# Fitting a nanobody to a KTSC domain

A protein surface that mixes charged and oily groups poses a chemical problem: a binder must cover the oily parts while compensating any charges it strips of water. The site on this target, a KTSC domain-containing protein from Pseudomonadota, combined acidic, basic and hydrophobic side chains.

Target sequence: MGINKGEAFAARDIYIDYDFEEVTYRWDHREQKIYVKFYGDQELTDPVAHDNRLYNEALRFGREITREQYEQGFVRR

Starting nanobody: QLQLVESGGGLVQAGGSMRLSCAASRNEYIVMTGWHRQAPGKQRELVAKIRRFRTDYADSVKGRFTISRDNTKNTVYLQMNSLKVEDTAVYYCAASDVMTQDTYWGQGTQVTVSS

Backbone model:
């Protein structure tokens, strides 16, 4: 369960959905940066730290999603 | 520096109502997350949590308390109805910095419910 950090993080961008906290993340593998996008909002401009607690929860308890899902965004009814 | 400013506490008769408010002194990257409370001799407990679309409540307050948020003022509210003596506690609002994930607490407001 969750997202395994590994060689994929070096090779490609990874998109994460953490439904419990209504948040998504984008891993930019080229820049080694993490961006956050809360449900219903635009992606925040500044990256978050690699030791950000909510991001690490998302890695442990979230699921991988596609770029298209991340860009479309999530809205709960 | 970030401060959470709580207001609205005090003394109320059982069966009465009270509304708590909490505002952040700045908005950038700060998300109001909810309310907790601590009665004398007890552990602090979650009362209500608010996210973008969903809310959660402690079982002991469901149906009586309502959390809401005004994003334009970065303010969170707790409407407390049908108050009981056991709701007596210091109530703390909570917020997070989404960039650092640091948690911030208000200084607390006393709610006392008399029978």
């Amino acid at each position: 369960m969750g997202i395994n950090k590994g060689e994929a993080f070096a090779a490609r961008d990874i998109y994460i959905d953490y439904d419990f906290e209504e948040v998504t993340y984008r891993w930019d593998h080229r820049e080694q940066k993490i961006y956050v996008k809360f449900y219903g909002d635009q992606e925040l401009t500044d990256p978050v730290a690699h030791d950000n607690r909510l991001y690490n929860e998302a890695l442990r308890f979230g699921r991988e999603i596609t770029r298209e899902q991340y860009e479309q965004g999530f809205v709960r009814r | 520096q970030l401060q959470l400013v709580e207001s609205g506490g005090g003394l109320v008769q059982a069966g009465g109502s009270m509304r708590l408010s909490c505002a952040a002194s700045r908005n950038e990257y700060i998300v109001m997350t909810g309310w907790h409370r601590q009665a004398p001799g007890k552990q602090r407990e979650l009362v209500a949590k608010i996210r973008r679309f969903r809310t959660d409540y402690a079982d002991s307050v469901k149906g009586r308390f309502t959390i809401s948020r005004d994003n334009t003022k970065n303010t969170v509210y707790l409407q407390m109805n049908s108050l009981k003596v056991e709701d007596t506690a210091v109530y703390y609002c909570a917020a997070s910095d989404v960039m650092t994930q640091d948690t911030y607490w208000g200084q607390g407001t006393q709610v006392t419910v008399s029978s």

All structures and outcomes were computed rather than measured, with each candidate judged by how its predicted interface scored. Each was made from the template, meaning the best design so far. Substitutions were always in the binder, and numbering ran sequentially along each chain, without an antibody scheme.

## Tyr29 to His and Phe53 to Arg

Changing Tyr29 to His and Phe53 to Arg, in the binding loops CDR1 and CDR2, was predicted to be harmful. Neither the starting nanobody nor this candidate could be placed reliably on the target, so contacts offered no explanation.

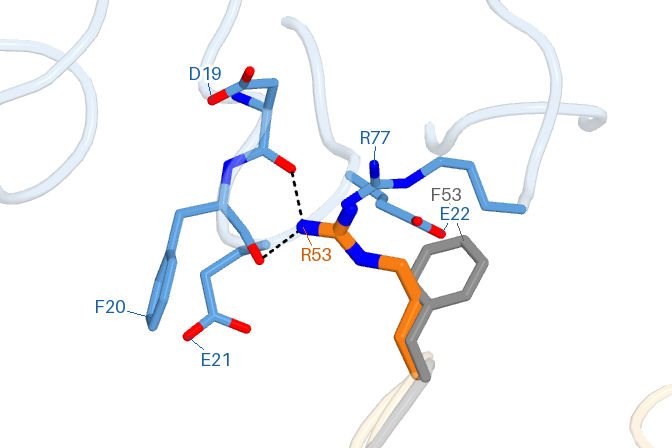
Phe53 to Arg near target Asp19 to Glu22, with the old binder overlaid on the new pose (old side chain gray, new orange, target blue). The close-ups each come from a single predicted structure, whose polar contacts are dashed; a bond that most other predictions lack is treated as absent in the text.

## Val98 to Trp

Val98 to Trp, in CDR3, gave a predicted loss. A small branched side chain became a bulky double ring, but with both poses uncertain, the cause remained unknown.

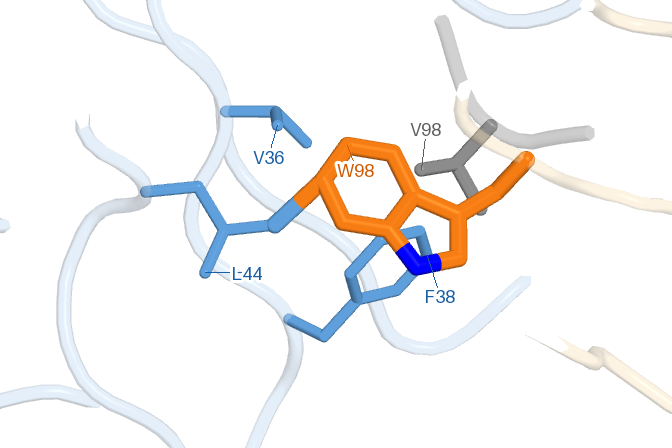
Val98 to Trp beside target Val36, Phe38 and Leu44.

## Arg54 to Gln

The candidate with Arg54 to Gln was inferior by the score. It removed a positive charge from CDR2, again without a dependable pose to interpret. The starting nanobody remained the template.

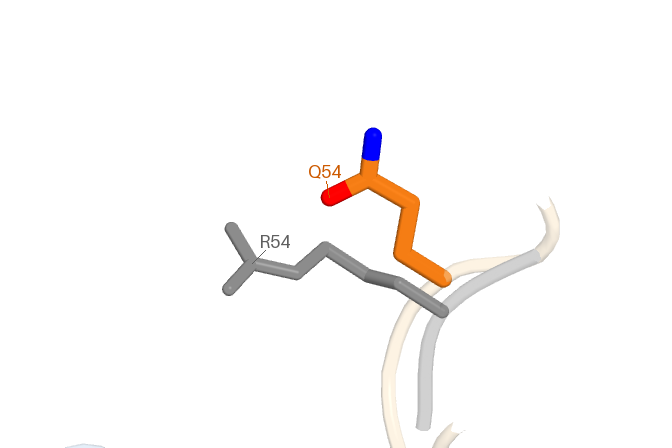
Arg54 to Gln in overlay, with no target residue near enough to draw.

## Met32 to Ser and Lys49 to Arg

Met32 to Ser with Lys49 to Arg brought a large predicted gain and became the template. A well-defined pose emerged, in which Arg49 of CDR2 formed a salt bridge with target Glu21, while Ser32 of CDR1 made no consistent contact.

Arginine's flat guanidinium group pairs well with a carboxylate, and the smaller serine may have relieved crowding. Neither substitution was tried alone, so the credit belonged to the pair.

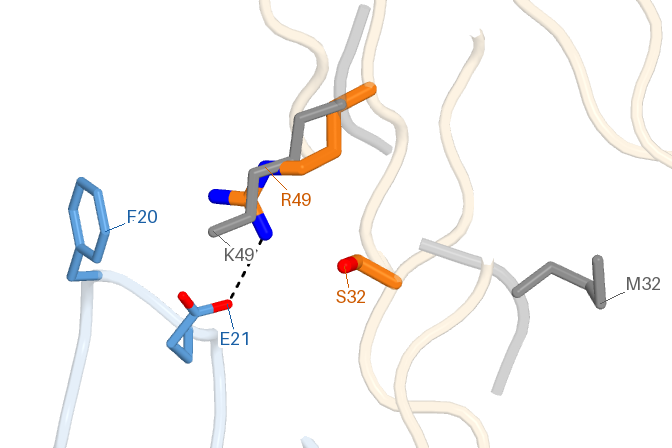
Met32 to Ser and Lys49 to Arg near target Phe20 and Glu21.

## Arg51 to Ser

Predicted affinity was much lower with Arg51 to Ser, in CDR2. Arginine had hydrogen-bonded to the backbone of target Phe20 and rested against target Glu22. Serine made only a hydrogen bond to Glu22, and binder Arg54 lost contacts with target Asp19. Despite new contacts elsewhere, a short side chain apparently covered this patch too poorly.

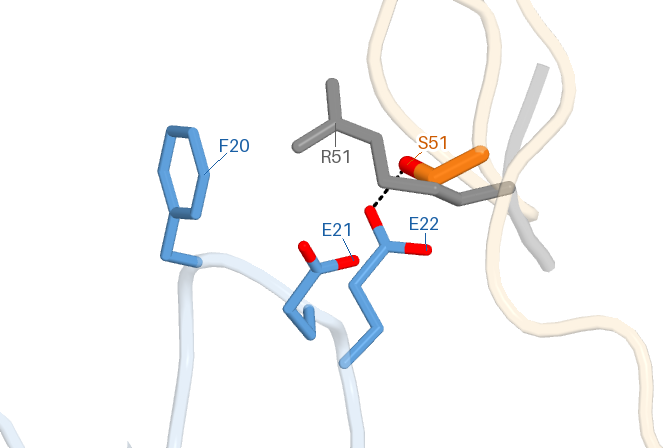
Arg51 to Ser beside target Phe20, Glu21 and Glu22.

## Arg54 to Met and Val98 to Tyr

Arg54 to Met with Val98 to Tyr was predicted to be very harmful, and the pose became uncertain. Arg54 had formed salt bridges with target Asp19 and Glu22, while Val98 had nestled against target Val36 and Phe38. Lost charge, added bulk or both could have been responsible.

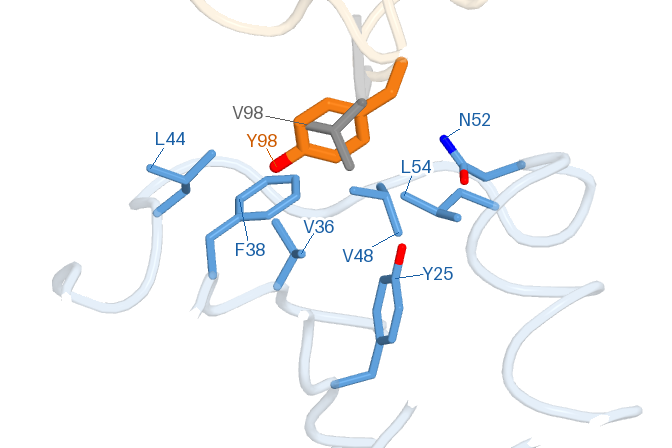
Val98 to Tyr among target Tyr25, Val36, Phe38 and Leu54.

## Phe53 to Leu and Gln101 to Ser

Phe53 to Leu with Gln101 to Ser was superior by the score, and both were carried forward. Leucine kept the backbone hydrogen bond to target Glu22 and most of the ring's packing, including target Tyr39, Val75 and Arg76, which suggested that aromaticity was unnecessary.

In CDR3, Ser101 added contact with target Leu54 and a hydrogen bond from its own backbone to target Arg53. A shorter side chain may have let the loop settle closer, although its contribution was not isolated.

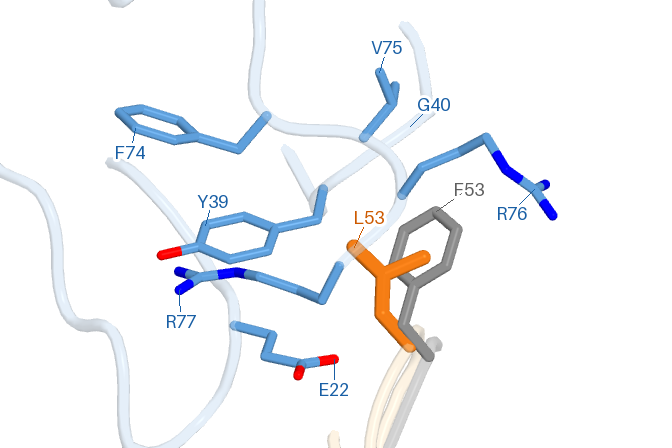
Phe53 to Leu among target Glu22, Tyr39, Val75 and Arg76.

## Arg54 to Ala and Ser101 to Ile

Arg54 to Ala with Ser101 to Ile produced a large predicted loss and no trustworthy pose. Alanine could not reproduce the salt bridges to target Asp19 and Glu22, and isoleucine may have crowded target Asn52 and Arg53, where serine had fitted. Every candidate lacking Arg54 had scored lower, hinting that its charge mattered.

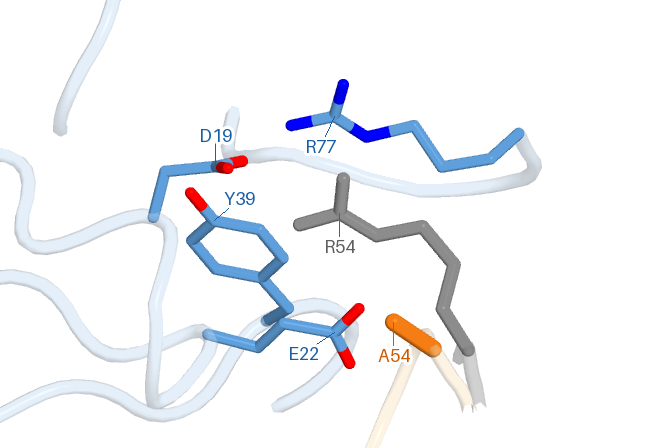
Arg54 to Ala, overlaid on the earlier pose near target Asp19, Glu22 and Arg77.

## Leu53 to Met and Met99 to Arg

With Leu53 to Met and Met99 to Arg, predicted affinity was lower. Both positions kept their backbone hydrogen bonds, but Met53 lost contact with target Val75, and Arg99 in CDR3 gave up methionine's packing against target Asp46 and Val48. Poorer side-chain fit at either position was a plausible cause.

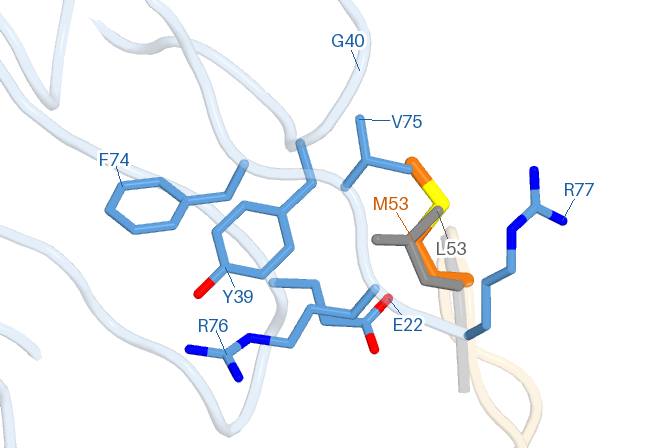
Leu53 to Met among target Glu22, Tyr39, Val75 and Arg76.

## Arg52 to Trp and Thr100 to Asn

Arg52 to Trp with Thr100 to Asn was far inferior by the score, leaving the binder's placement unresolved. Arg52 in CDR2 had lain against target Phe38 and formed a salt bridge with target Asp41, whereas Thr100 in CDR3 had only grazed target Asn52. Losing the arginine therefore seemed the likelier cause.

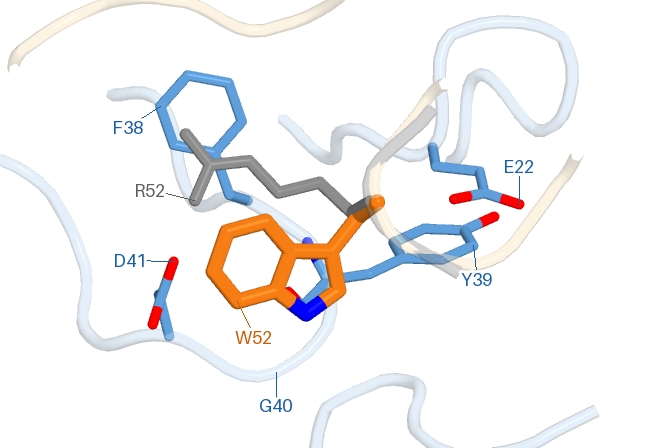
Arg52 to Trp, overlaid on the earlier pose near target Phe38 and Asp41.

## Arg52 to Tyr

Arg52 to Tyr alone was predicted to be very harmful and was enough to unsettle the pose. A tyrosine ring could in principle lie against target Phe38, but it offered no positive charge for target Asp41. Arginine probably suited this spot by supplying both packing and charge.

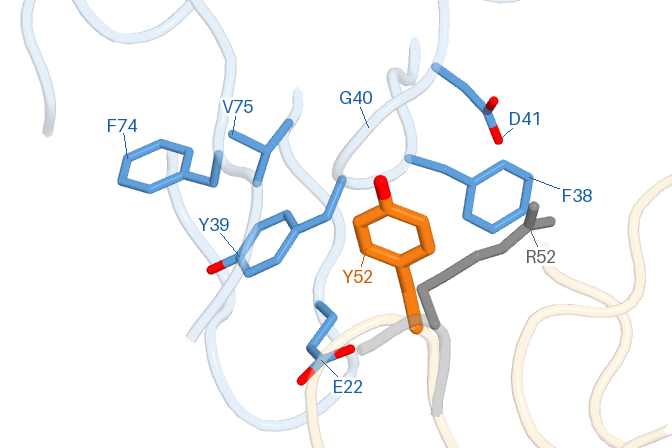
Arg52 to Tyr, overlaid on the earlier pose near target Glu22, Phe38 and Asp41.

## Arg52 to Tyr and Asp102 to Asn

Combining Arg52 to Tyr with Asp102 to Asn also gave a large predicted loss and an unreliable pose. Asp102 in CDR3 had only brushed target Arg53, and neutralizing it did not make up for the missing arginine.

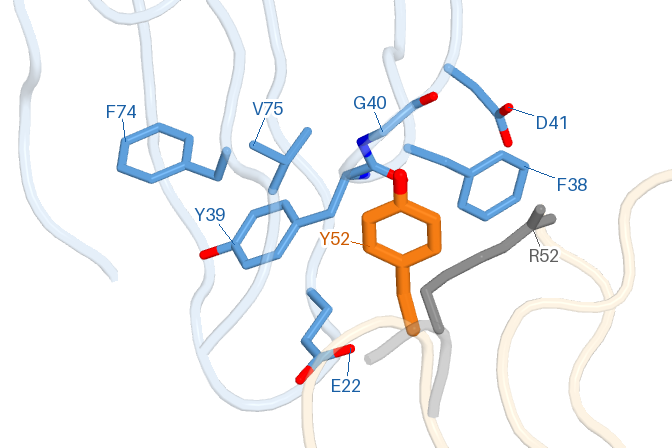
Arg52 to Tyr in this candidate, overlaid near target Phe38, Tyr39 and Asp41.

## Arg51 to Tyr

Arg51 to Tyr was predicted to be helpful and entered the template. Arginine had made a salt bridge with target Glu22 and hydrogen bonds to the backbone of target Asp19 and Phe20. Tyrosine gave these up and lay against both Glu21 and Glu22. Elsewhere, binder Arg54 replaced Arg49 in bonding to the Phe20 backbone, and binder Val98 reached target Tyr25.

Set beside the serine result, this suggested that position 51 needed size more than charge. Glutamates carry methylene groups, against which a ring can rest.

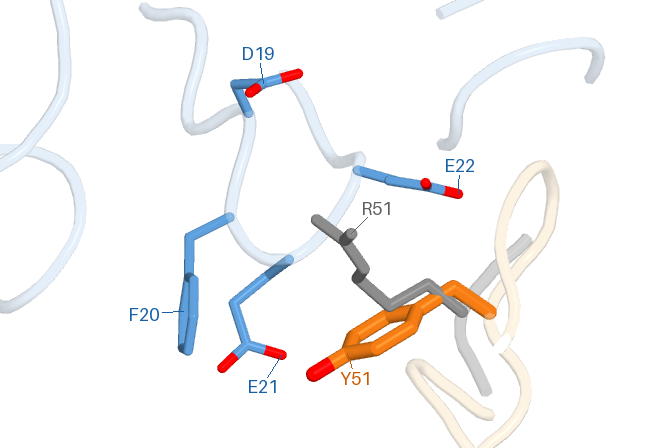
Arg51 to Tyr beside target Asp19, Phe20, Glu21 and Glu22.

## Ile30 to Thr and Arg52 to Lys

After Ile30 to Thr and Arg52 to Lys, predicted affinity was far lower and the pose was in doubt. Ile30 in CDR1 had made only marginal contact with target Phe38. Lysine kept the charge at position 52, so arginine's flat shape may also have mattered between target Phe38 and Asp41, though an effect of threonine could not be excluded.

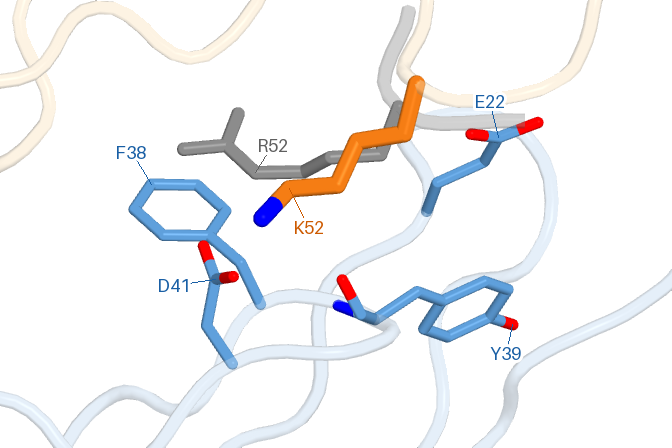
Arg52 to Lys, overlaid on the earlier pose near target Phe38 and Asp41.

## Tyr29 to Met

Tyr29 to Met caused a large predicted loss. Tyrosine had leaned on target Leu44, whereas methionine scarcely reached target Phe38. The binder shifted, with its Val31 leaving target Glu21 and Phe38 and its Tyr51 leaving target Glu22. The rigid ring may have braced the whole pose in a way that a flexible chain could not.

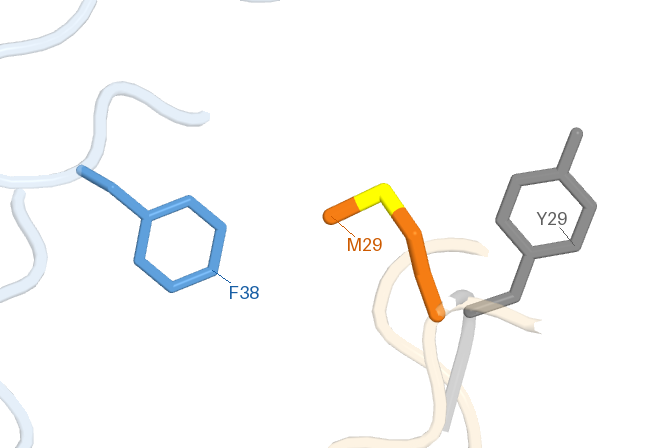
Tyr29 to Met near target Phe38, with the old binder overlaid on the new pose.

## Tyr29 to His and Tyr51 to Gly

Tyr29 to His with Tyr51 to Gly was inferior by the score. Packing by the two tyrosines gave way to glancing contacts, His29 with target Phe38 and Leu44 and Gly51 with target Glu22. Binder Arg54 also lost its salt bridge to Glu22. This fitted a preference for large side chains, although the contacts did not clearly explain why the loss was milder than with Met29.

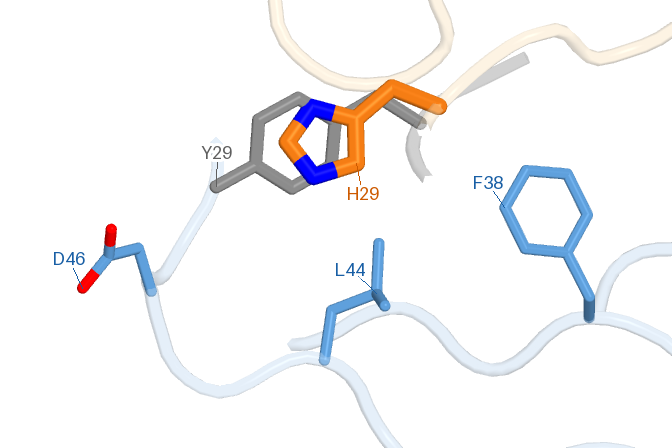
Tyr29 to His beside target Phe38, Leu44 and Asp46.

## Glu28 to Ile and Ser96 to Tyr

Glu28 to Ile with Ser96 to Tyr was predicted to be very harmful, and no reliable pose remained. Glu28 in CDR1 had only skimmed target Phe38 and Leu44, and Ser96 in CDR3 had no persistent target partner, so the contacts did not account for the result.

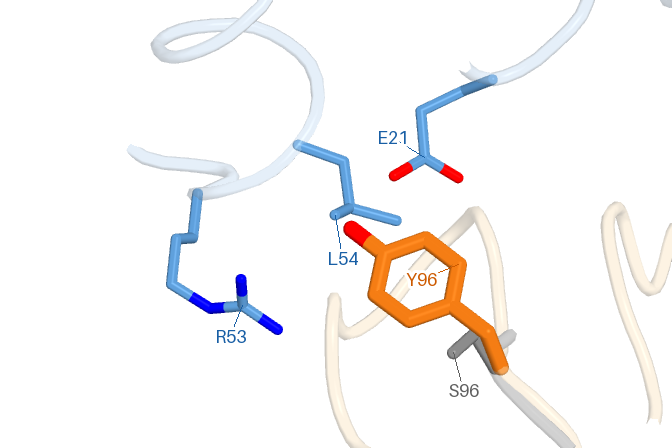
Ser96 to Tyr, overlaid on the earlier pose near target Glu21, Arg53 and Leu54.

## The resulting design and the target's preferences

The best design was the template that arose with Arg51 to Tyr, which also carried Met32 to Ser, Lys49 to Arg, Phe53 to Leu and Gln101 to Ser. Its predicted affinity was far higher than that of the start, and its interface was modelled with confidence.

Final nanobody: QLQLVESGGGLVQAGGSMRLSCAASRNEYIVSTGWHRQAPGKQRELVARIYRLRTDYADSVKGRFTISRDNTKNTVYLQMNSLKVEDTAVYYCAASDVMTSDTYWGQGTQVTVSS

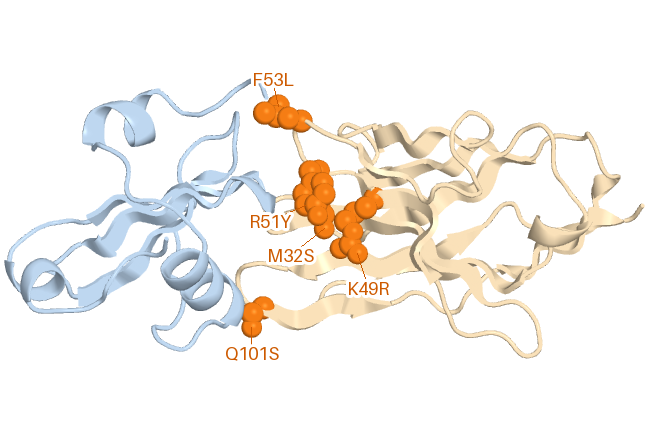
The final complex, with the target pale blue, the binder pale orange and side chains differing from the start as orange spheres.

The predictions favored a CDR2 that combined charge with close packing. Binder Arg52 paired with target Asp41 and binder Arg54 with target Glu22, while the backbone of positions 52 to 54 hydrogen-bonded to that same glutamate. Position 51 did best with a broad tyrosine, and leucine sufficed at 53. Ser32 and Arg49 were favored as a pair.

Around this core, the predictions favored Tyr29 against target Leu44, Val31 and a compact Val98 against target Phe38, Met99 against target Asp46 and Val48, and a small Ser101 beside target Arg53. They disfavored replacing Arg52 or Arg54, shrinking position 51, exchanging Tyr29 and placing large rings at 98. On the weaker evidence of paired substitutions, they also argued against arginine at 99 and added bulk at 96 or 101.